The target is a DUF2173 family protein from Bacteria: MIKRLLALDGVMVVVRFRDDGQFVEGYGLLDAQNMQRLARFAHDYKRFTQGNADQFSMFTRLPGWTPPRGWIVRGRTHSACCIGSVACLVANGEASLKEVMRELDEVSHF
The binder is a 74-residue minibinder, and its starting sequence was: MTEFERRADKEIDLLERLEDLLGVSADDMQLETFLEMPNGKPITLYADFGGAKTKKEARERLAKAWEEVAEAAQ

The site on the target combined a greasy helical face with the edge of a strand. Its helices presented Phe41, Tyr45, Phe48, Phe56 and Phe59, interspersed with polar or charged residues such as Arg37, Asp44, Asn52 and Gln55. Beside them ran a strand from Arg69 to Arg74, and a loop held Trp65. The starting binder laid its first helix along Phe41, Tyr45 and Phe48, paired its first strand with the target's strand through backbone hydrogen bonds, and set its second helix near Phe56 and Trp65. Every structure here is a computed model, and whether a change helped or hurt binding was likewise predicted, never tested at the bench.

The first mutant carried two replacements, Leu31Phe on the binder's first strand and Trp66Arg on its second helix. Leu31 had touched the target's Tyr45, while Trp66 had covered Asn52 and Phe56. The result was a large predicted loss, and the starting design remained the current lead. Phe31 moved to the target's Val73, and Arg66 kept Phe56 while hydrogen bonding to Asn52 and Gln55. One plausible reason is that a charged side chain was a poor substitute for a broad aromatic one beside Phe56, although the two replacements cannot be separated.

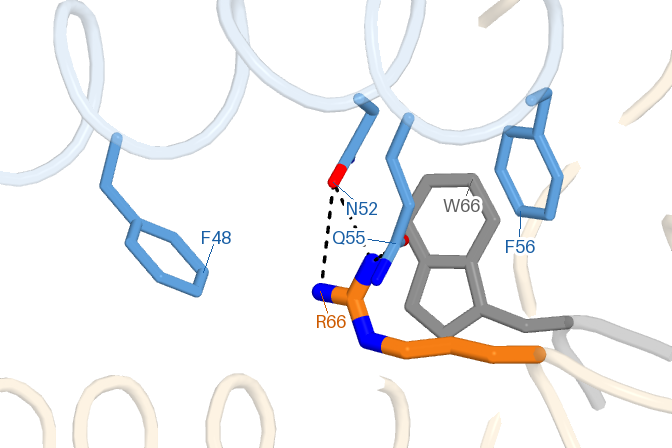
The binder's Trp66Arg replacement near the target's Phe48, Asn52, Gln55 and Phe56, with the old side chain in gray, the new one in orange and target residues in blue. The close-ups each come from a single predicted structure, whose polar contacts are dashed; the description keeps to bonds found in a majority of the models.

The next mutant combined Leu21Gln and Leu22Glu, near the end of the binder's first helix, with Val69Glu on the second. Leu21 had rested on the target's Asn34 and Leu38, Leu22 on Val73, Gly75, His78 and Ser79, and Val69 on Phe56 and Trp65. A predicted loss followed, so the lead did not change. Gln21 turned to Arg37 and hydrogen bonded with it, Glu22 kept only a contact with Leu89, and Glu69 lost Trp65. Putting polar and charged groups where three greasy side chains had been probably cost more than the new hydrogen bond returned, but the share of each is unknown.

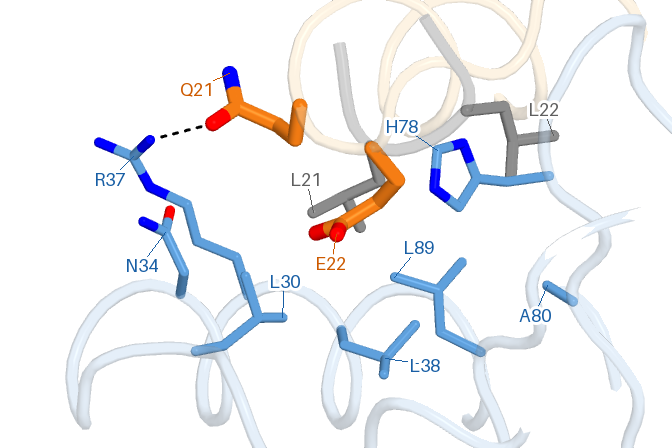
The binder's Leu21Gln and Leu22Glu replacements, shown with the target's Leu30, Asn34, Arg37, Leu38, His78, Ala80 and Leu89.

A single replacement came next: Leu15Gln, in the middle of the binder's first helix, where the leucine had touched the target's Tyr45 and Val73. This mutant also showed a predicted loss and was set aside. Gln15 kept only a faint contact with Tyr45 and none with Val73, and the neighboring Leu22 lost several contacts of its own. The likely reason is that a polar amide suits a greasy spot less well than leucine does.

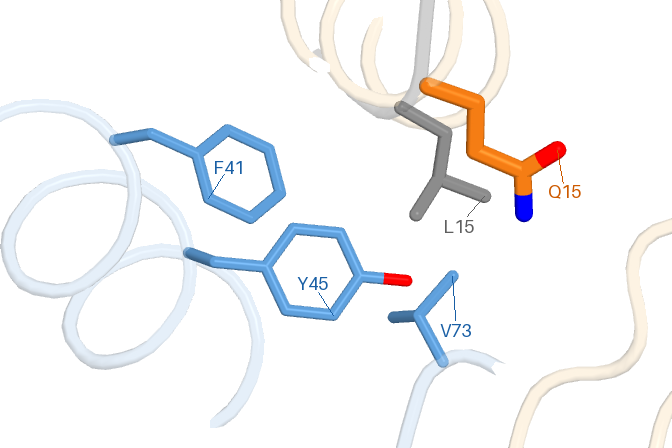
The binder's Leu15Gln replacement beside the target's Phe41, Tyr45 and Val73.

Three replacements on the binder's first helix followed: Glu3Asp, Phe4Ile and Leu18Gln. Glu3 had touched the target's Gln55, Phe4 had lain against Phe59, and Leu18 had sat between Phe41 and Val73. The predicted loss was large, and the current lead stood. Asp3 no longer reached the target, Ile4 still met Phe59, and Gln18 held Phe41 but not Val73. The binder's Arg17, though unaltered, also lost its salt bridge to the target's Asp44. A polar group at position 18 may have contributed, but three replacements made together leave that open.

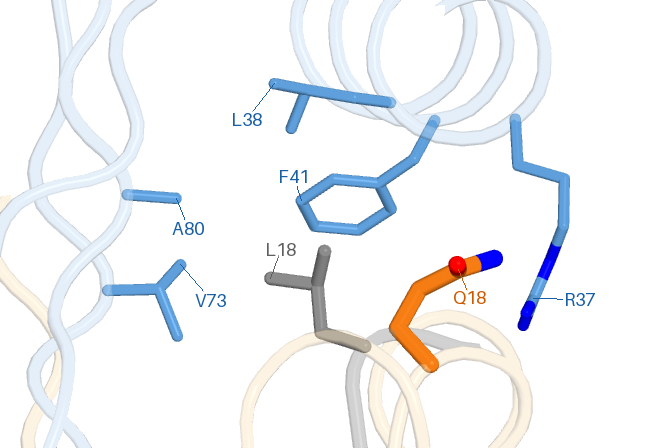
The binder's Leu18Gln replacement among the target's Arg37, Leu38, Phe41, Val73 and Ala80.

The next mutant tested Arg17His alone. Arg17, on the outer part of the same helix, had leaned on the target's Phe41 and Asp44 and formed a salt bridge with Asp44. The replacement brought a predicted loss. His17 retained only a slight contact with Phe41, and the salt bridge was gone. Histidine is shorter than arginine and often uncharged, so it may have been unable to replace either the reach or the charge.

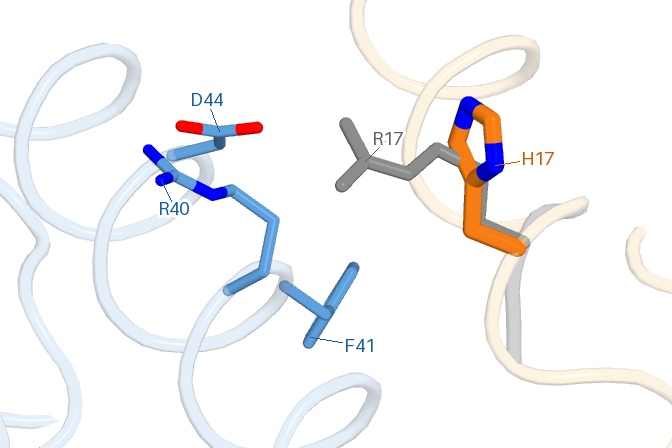
The binder's Arg17His replacement near the target's Arg40, Phe41 and Asp44.

Position 17 was altered again, this time as Arg17Tyr together with Phe4Leu. In the current lead, Arg17 still bridged to the target's Asp44 and touched Phe41, and Phe4 met Phe59. This pair, too, gave a predicted loss. Leu4 stayed on Phe59, and Tyr17 stayed on Phe41 but gave up Asp44. The missing charge pair is a reasonable suspect, though the smaller side chain at position 4 may have mattered as well.

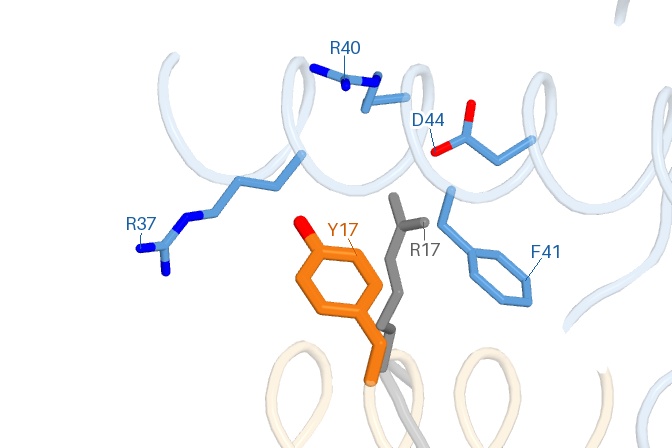
The binder's Arg17Tyr replacement with the target's Arg37, Arg40, Phe41 and Asp44.

Attention now returns to position 21, near the end of the binder's first helix, with Leu21Phe as the only replacement. The leucine had touched the target's Asn34 and Leu38. This mutant earned a predicted gain and became the current lead, so Phe21 was carried forward. The new ring kept Leu38, let go of Asn34, and added Leu30, Arg37 and Leu89. The larger greasy side chain probably filled more of this mostly nonpolar pocket than leucine could.

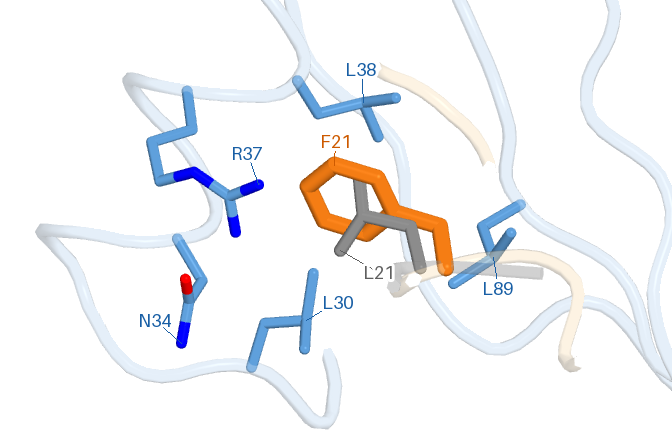
The binder's Leu21Phe replacement surrounded by the target's Leu30, Asn34, Arg37, Leu38 and Leu89.

Phe4Met was then tried alone, near the start of the binder's first helix. In the model of the new lead, Phe4 made no lasting contact with the target, although in the starting design it had lain against Phe59. The outcome was a predicted loss, and Phe4 stayed. Met4 did touch Phe59, so the contacts at this position do not account for the result. Elsewhere, the binder's Asp28 lost its salt bridge to the target's Arg76, and Leu35 lost Trp65, but why is unclear.

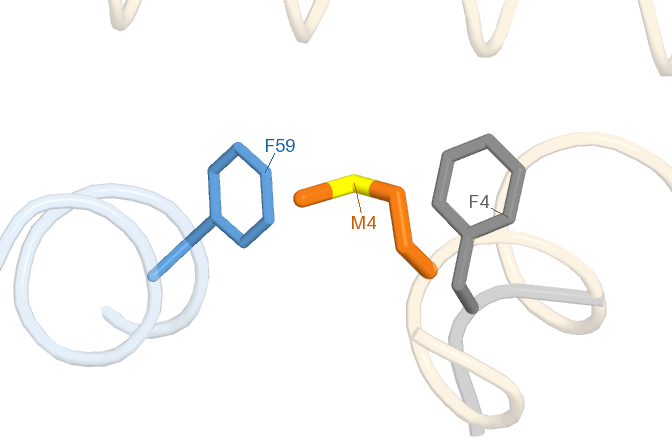
The binder's Phe4Met replacement beside the target's Phe59.

The following mutant paired Glu36Ala, on the binder's first strand, with Ala73Val, on its second helix. Glu36 had only grazed the target's Trp65 and Thr66, while Ala73 had rested on Trp65. Together they produced a large predicted loss. Ala36 made the same light contacts as before, and Val73 kept Trp65 and added Thr60. Yet the binder's Leu35 lost both Phe56 and Trp65, and Ile43 lost Trp65. The bulkier valine may have disturbed this packing, but the data cannot assign the loss to either replacement.

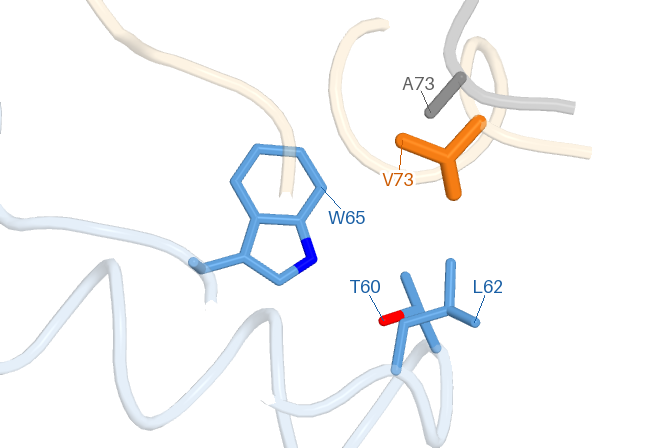
The binder's Ala73Val replacement next to the target's Thr60, Leu62 and Trp65.

Position 18 came up again, now as the single replacement Leu18Lys. In the current lead, Leu18 touched the target's Phe41, Val73 and Ala80. The lysine brought a large predicted loss. It still lay along Phe41 and Val73 but no longer met Ala80, and the binder's Arg17 lost its contact with Phe41. The likely reason is that a positive charge was poorly suited to these nonpolar neighbors.

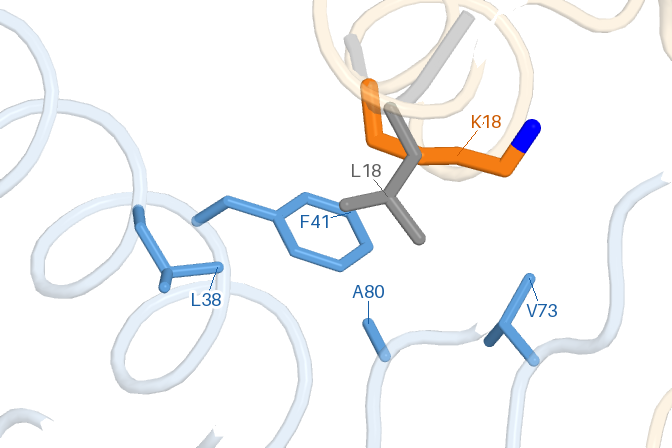
The binder's Leu18Lys replacement among the target's Leu38, Phe41, Val73 and Ala80.

Two neighbors on the binder's first helix were replaced next, as Glu11Gln and Leu14Ile. Glu11 had hydrogen bonded to the target's Tyr45 and also touched Phe48, and Leu14 had rested on the same two residues. The pair gave a predicted loss. Gln11 preserved the hydrogen bond and both contacts, and Ile14 even added Phe41. The contacts therefore offer no explanation for the loss.

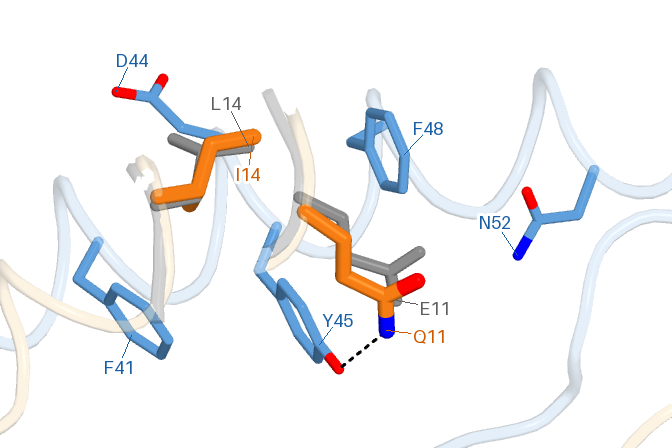
The binder's Glu11Gln and Leu14Ile replacements with the target's Phe41, Asp44, Tyr45, Phe48 and Asn52.

The next mutant joined Leu14Phe and Leu18Ile on the first helix to Glu32Tyr on the first strand. Leu14 had touched the target's Tyr45 and Phe48, and Leu18 had touched Phe41, Val73 and Ala80. Glu32 had formed a salt bridge with Arg74, while its backbone paired with Ile72. There was essentially no predicted change, and the current lead was kept. Phe14 added Asp44, Ile18 lost only Ala80, and Tyr32 gave up the salt bridge but kept the backbone pairing and touched Ile72. Small gains and losses may have offset one another.

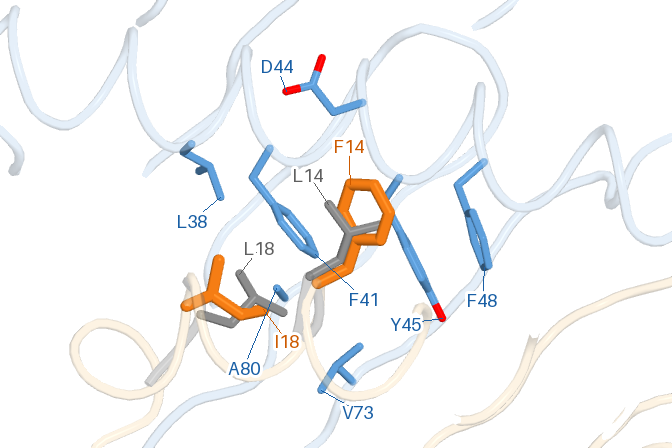
The binder's Leu14Phe and Leu18Ile replacements, shown with the target's Leu38, Phe41, Asp44, Tyr45, Phe48, Val73 and Ala80.

Gln30Arg, on the binder's first strand, was then combined with Ala70Ile, on its second helix. Gln30 had paired with the target's Arg74 through its backbone, and Ala70 had touched Phe59. This mutant scored a predicted gain, and both replacements entered the current lead. Arg30 kept the backbone pairing and lay against Arg74, while Ile70 reached Phe56, Phe59 and Thr60. The larger greasy side chain at position 70 offers a plausible reason, since Arg30 sat beside a like charge, but the two were never tested apart.

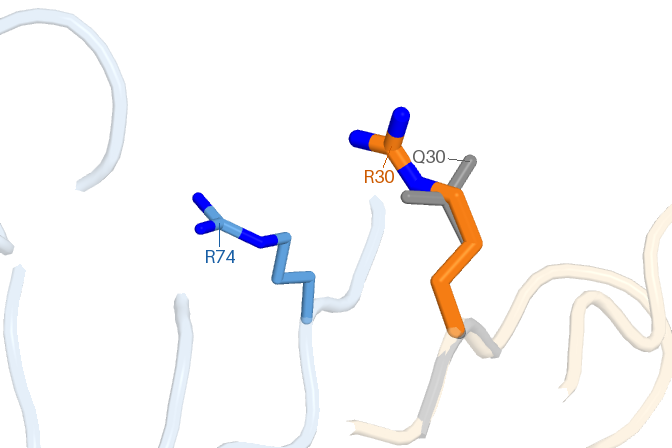
The binder's Gln30Arg replacement beside the target's Arg74.

The mutant that followed held three replacements: Leu31Val and Met37Leu on the first strand, and Trp66Tyr on the second helix. Leu31 had touched the target's Tyr45, Met37 had touched Trp65, and Trp66 had covered Asn52, Gln55, Phe56 and Phe59. Again there was a predicted gain, and all three were carried forward. Val31 turned to Val73, and Leu37 stayed on Trp65. Tyr66 lost Gln55 but kept Phe56 and Phe59 and formed a hydrogen bond with Asn52. Tyrosine's mix of aromatic ring and polar hydroxyl may suit that mixed patch, though the gain belongs to the set.

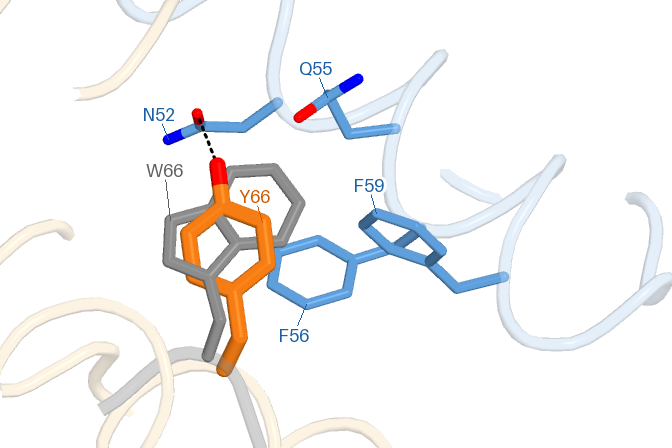
The binder's Trp66Tyr replacement near the target's Asn52, Gln55, Phe56 and Phe59.

Leu14Ile returned in the next mutant, alongside Arg17Gln and Glu32Ala. Leu14 touched the target's Tyr45 and Phe48, Arg17 bridged to Asp44, and Glu32 bridged to Arg74. The outcome was no clear predicted change, so the lead stood. Ile14 added Phe41, Gln17 kept Phe41 only, and Ala32 retained just its backbone pairing with Ile72. Two salt bridges had vanished without a visible penalty, which suggests that neither was decisive in this setting.

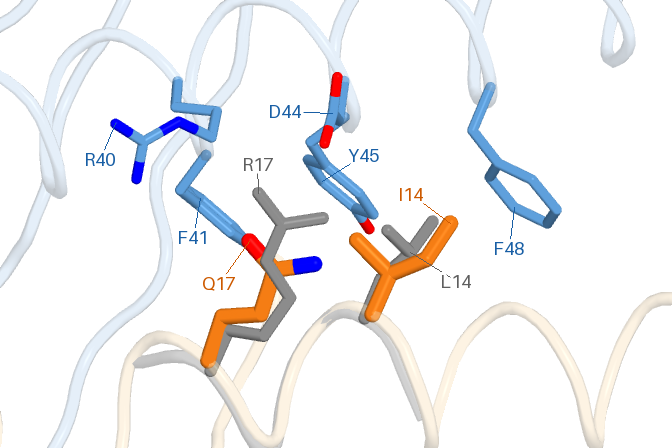
The binder's Leu14Ile and Arg17Gln replacements with the target's Arg40, Phe41, Asp44, Tyr45 and Phe48.

Glu32Ala was also examined alone. Glu32 had its salt bridge to the target's Arg74 and its backbone pairing with Ile72. Here too the prediction barely moved, and Glu32 was retained. Ala32 kept the backbone pairing but left the binder's Arg30 close to Arg74 without the nearby negative charge. The salt bridge probably contributed little overall.

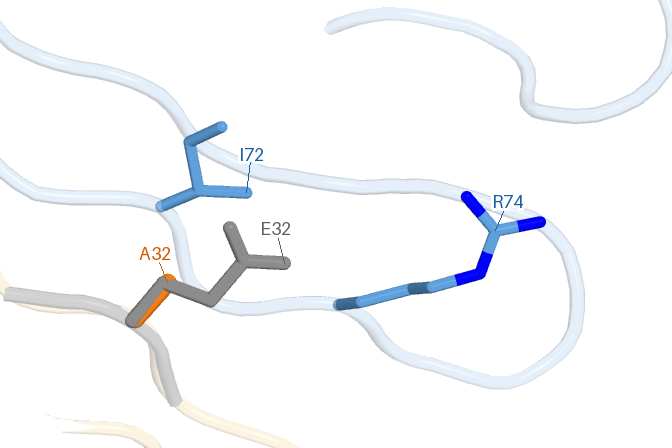
The binder's Glu32Ala replacement with the target's Ile72 and Arg74.

The best design overall was therefore the lead carrying Leu21Phe, Gln30Arg, Leu31Val, Met37Leu, Trp66Tyr and Ala70Ile, a large predicted gain over the start: MTEFERRADKEIDLLERLEDFLGVSADDMRVETFLELPNGKPITLYADFGGAKTKKEARERLAKAYEEVIEAAQ

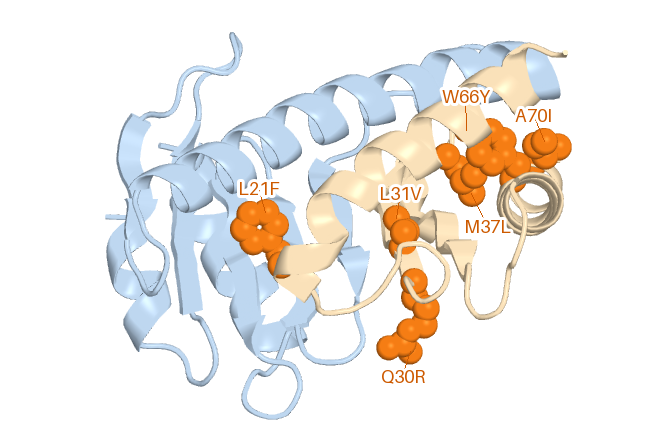
The whole final complex, with the target in pale blue, the binder in pale orange and the side chains that differ from the start as orange spheres.

Taken together, the predictions favor a binder whose first helix keeps a greasy face toward the target's Phe41, Tyr45 and Val73. Positions 15 and 18 should stay nonpolar: glutamine at 15 and lysine at 18 each hurt when tested alone. Position 21 favors a large aromatic side chain, which reaches Leu30, Leu38 and Leu89. Position 4 is best left as phenylalanine, though the contacts do not show why. On the second helix, isoleucine at 70 and tyrosine at 66 accompanied gains beside Phe56 and Phe59, whereas arginine at 66 was part of a large loss; none of these was isolated. Valine at 73 also deserves caution, with the same doubt.

Charge matters less evenly. Arginine at 17 can pair with Asp44, and histidine there was unfavorable alone, yet glutamine was tolerated within a later combination. At position 32 the side chain appears flexible, since alanine alone changed little while the strand's backbone pairing remained. The main thing to avoid is placing polar or charged groups against the nonpolar parts of this site, and a new contact by itself is no guarantee of a better prediction.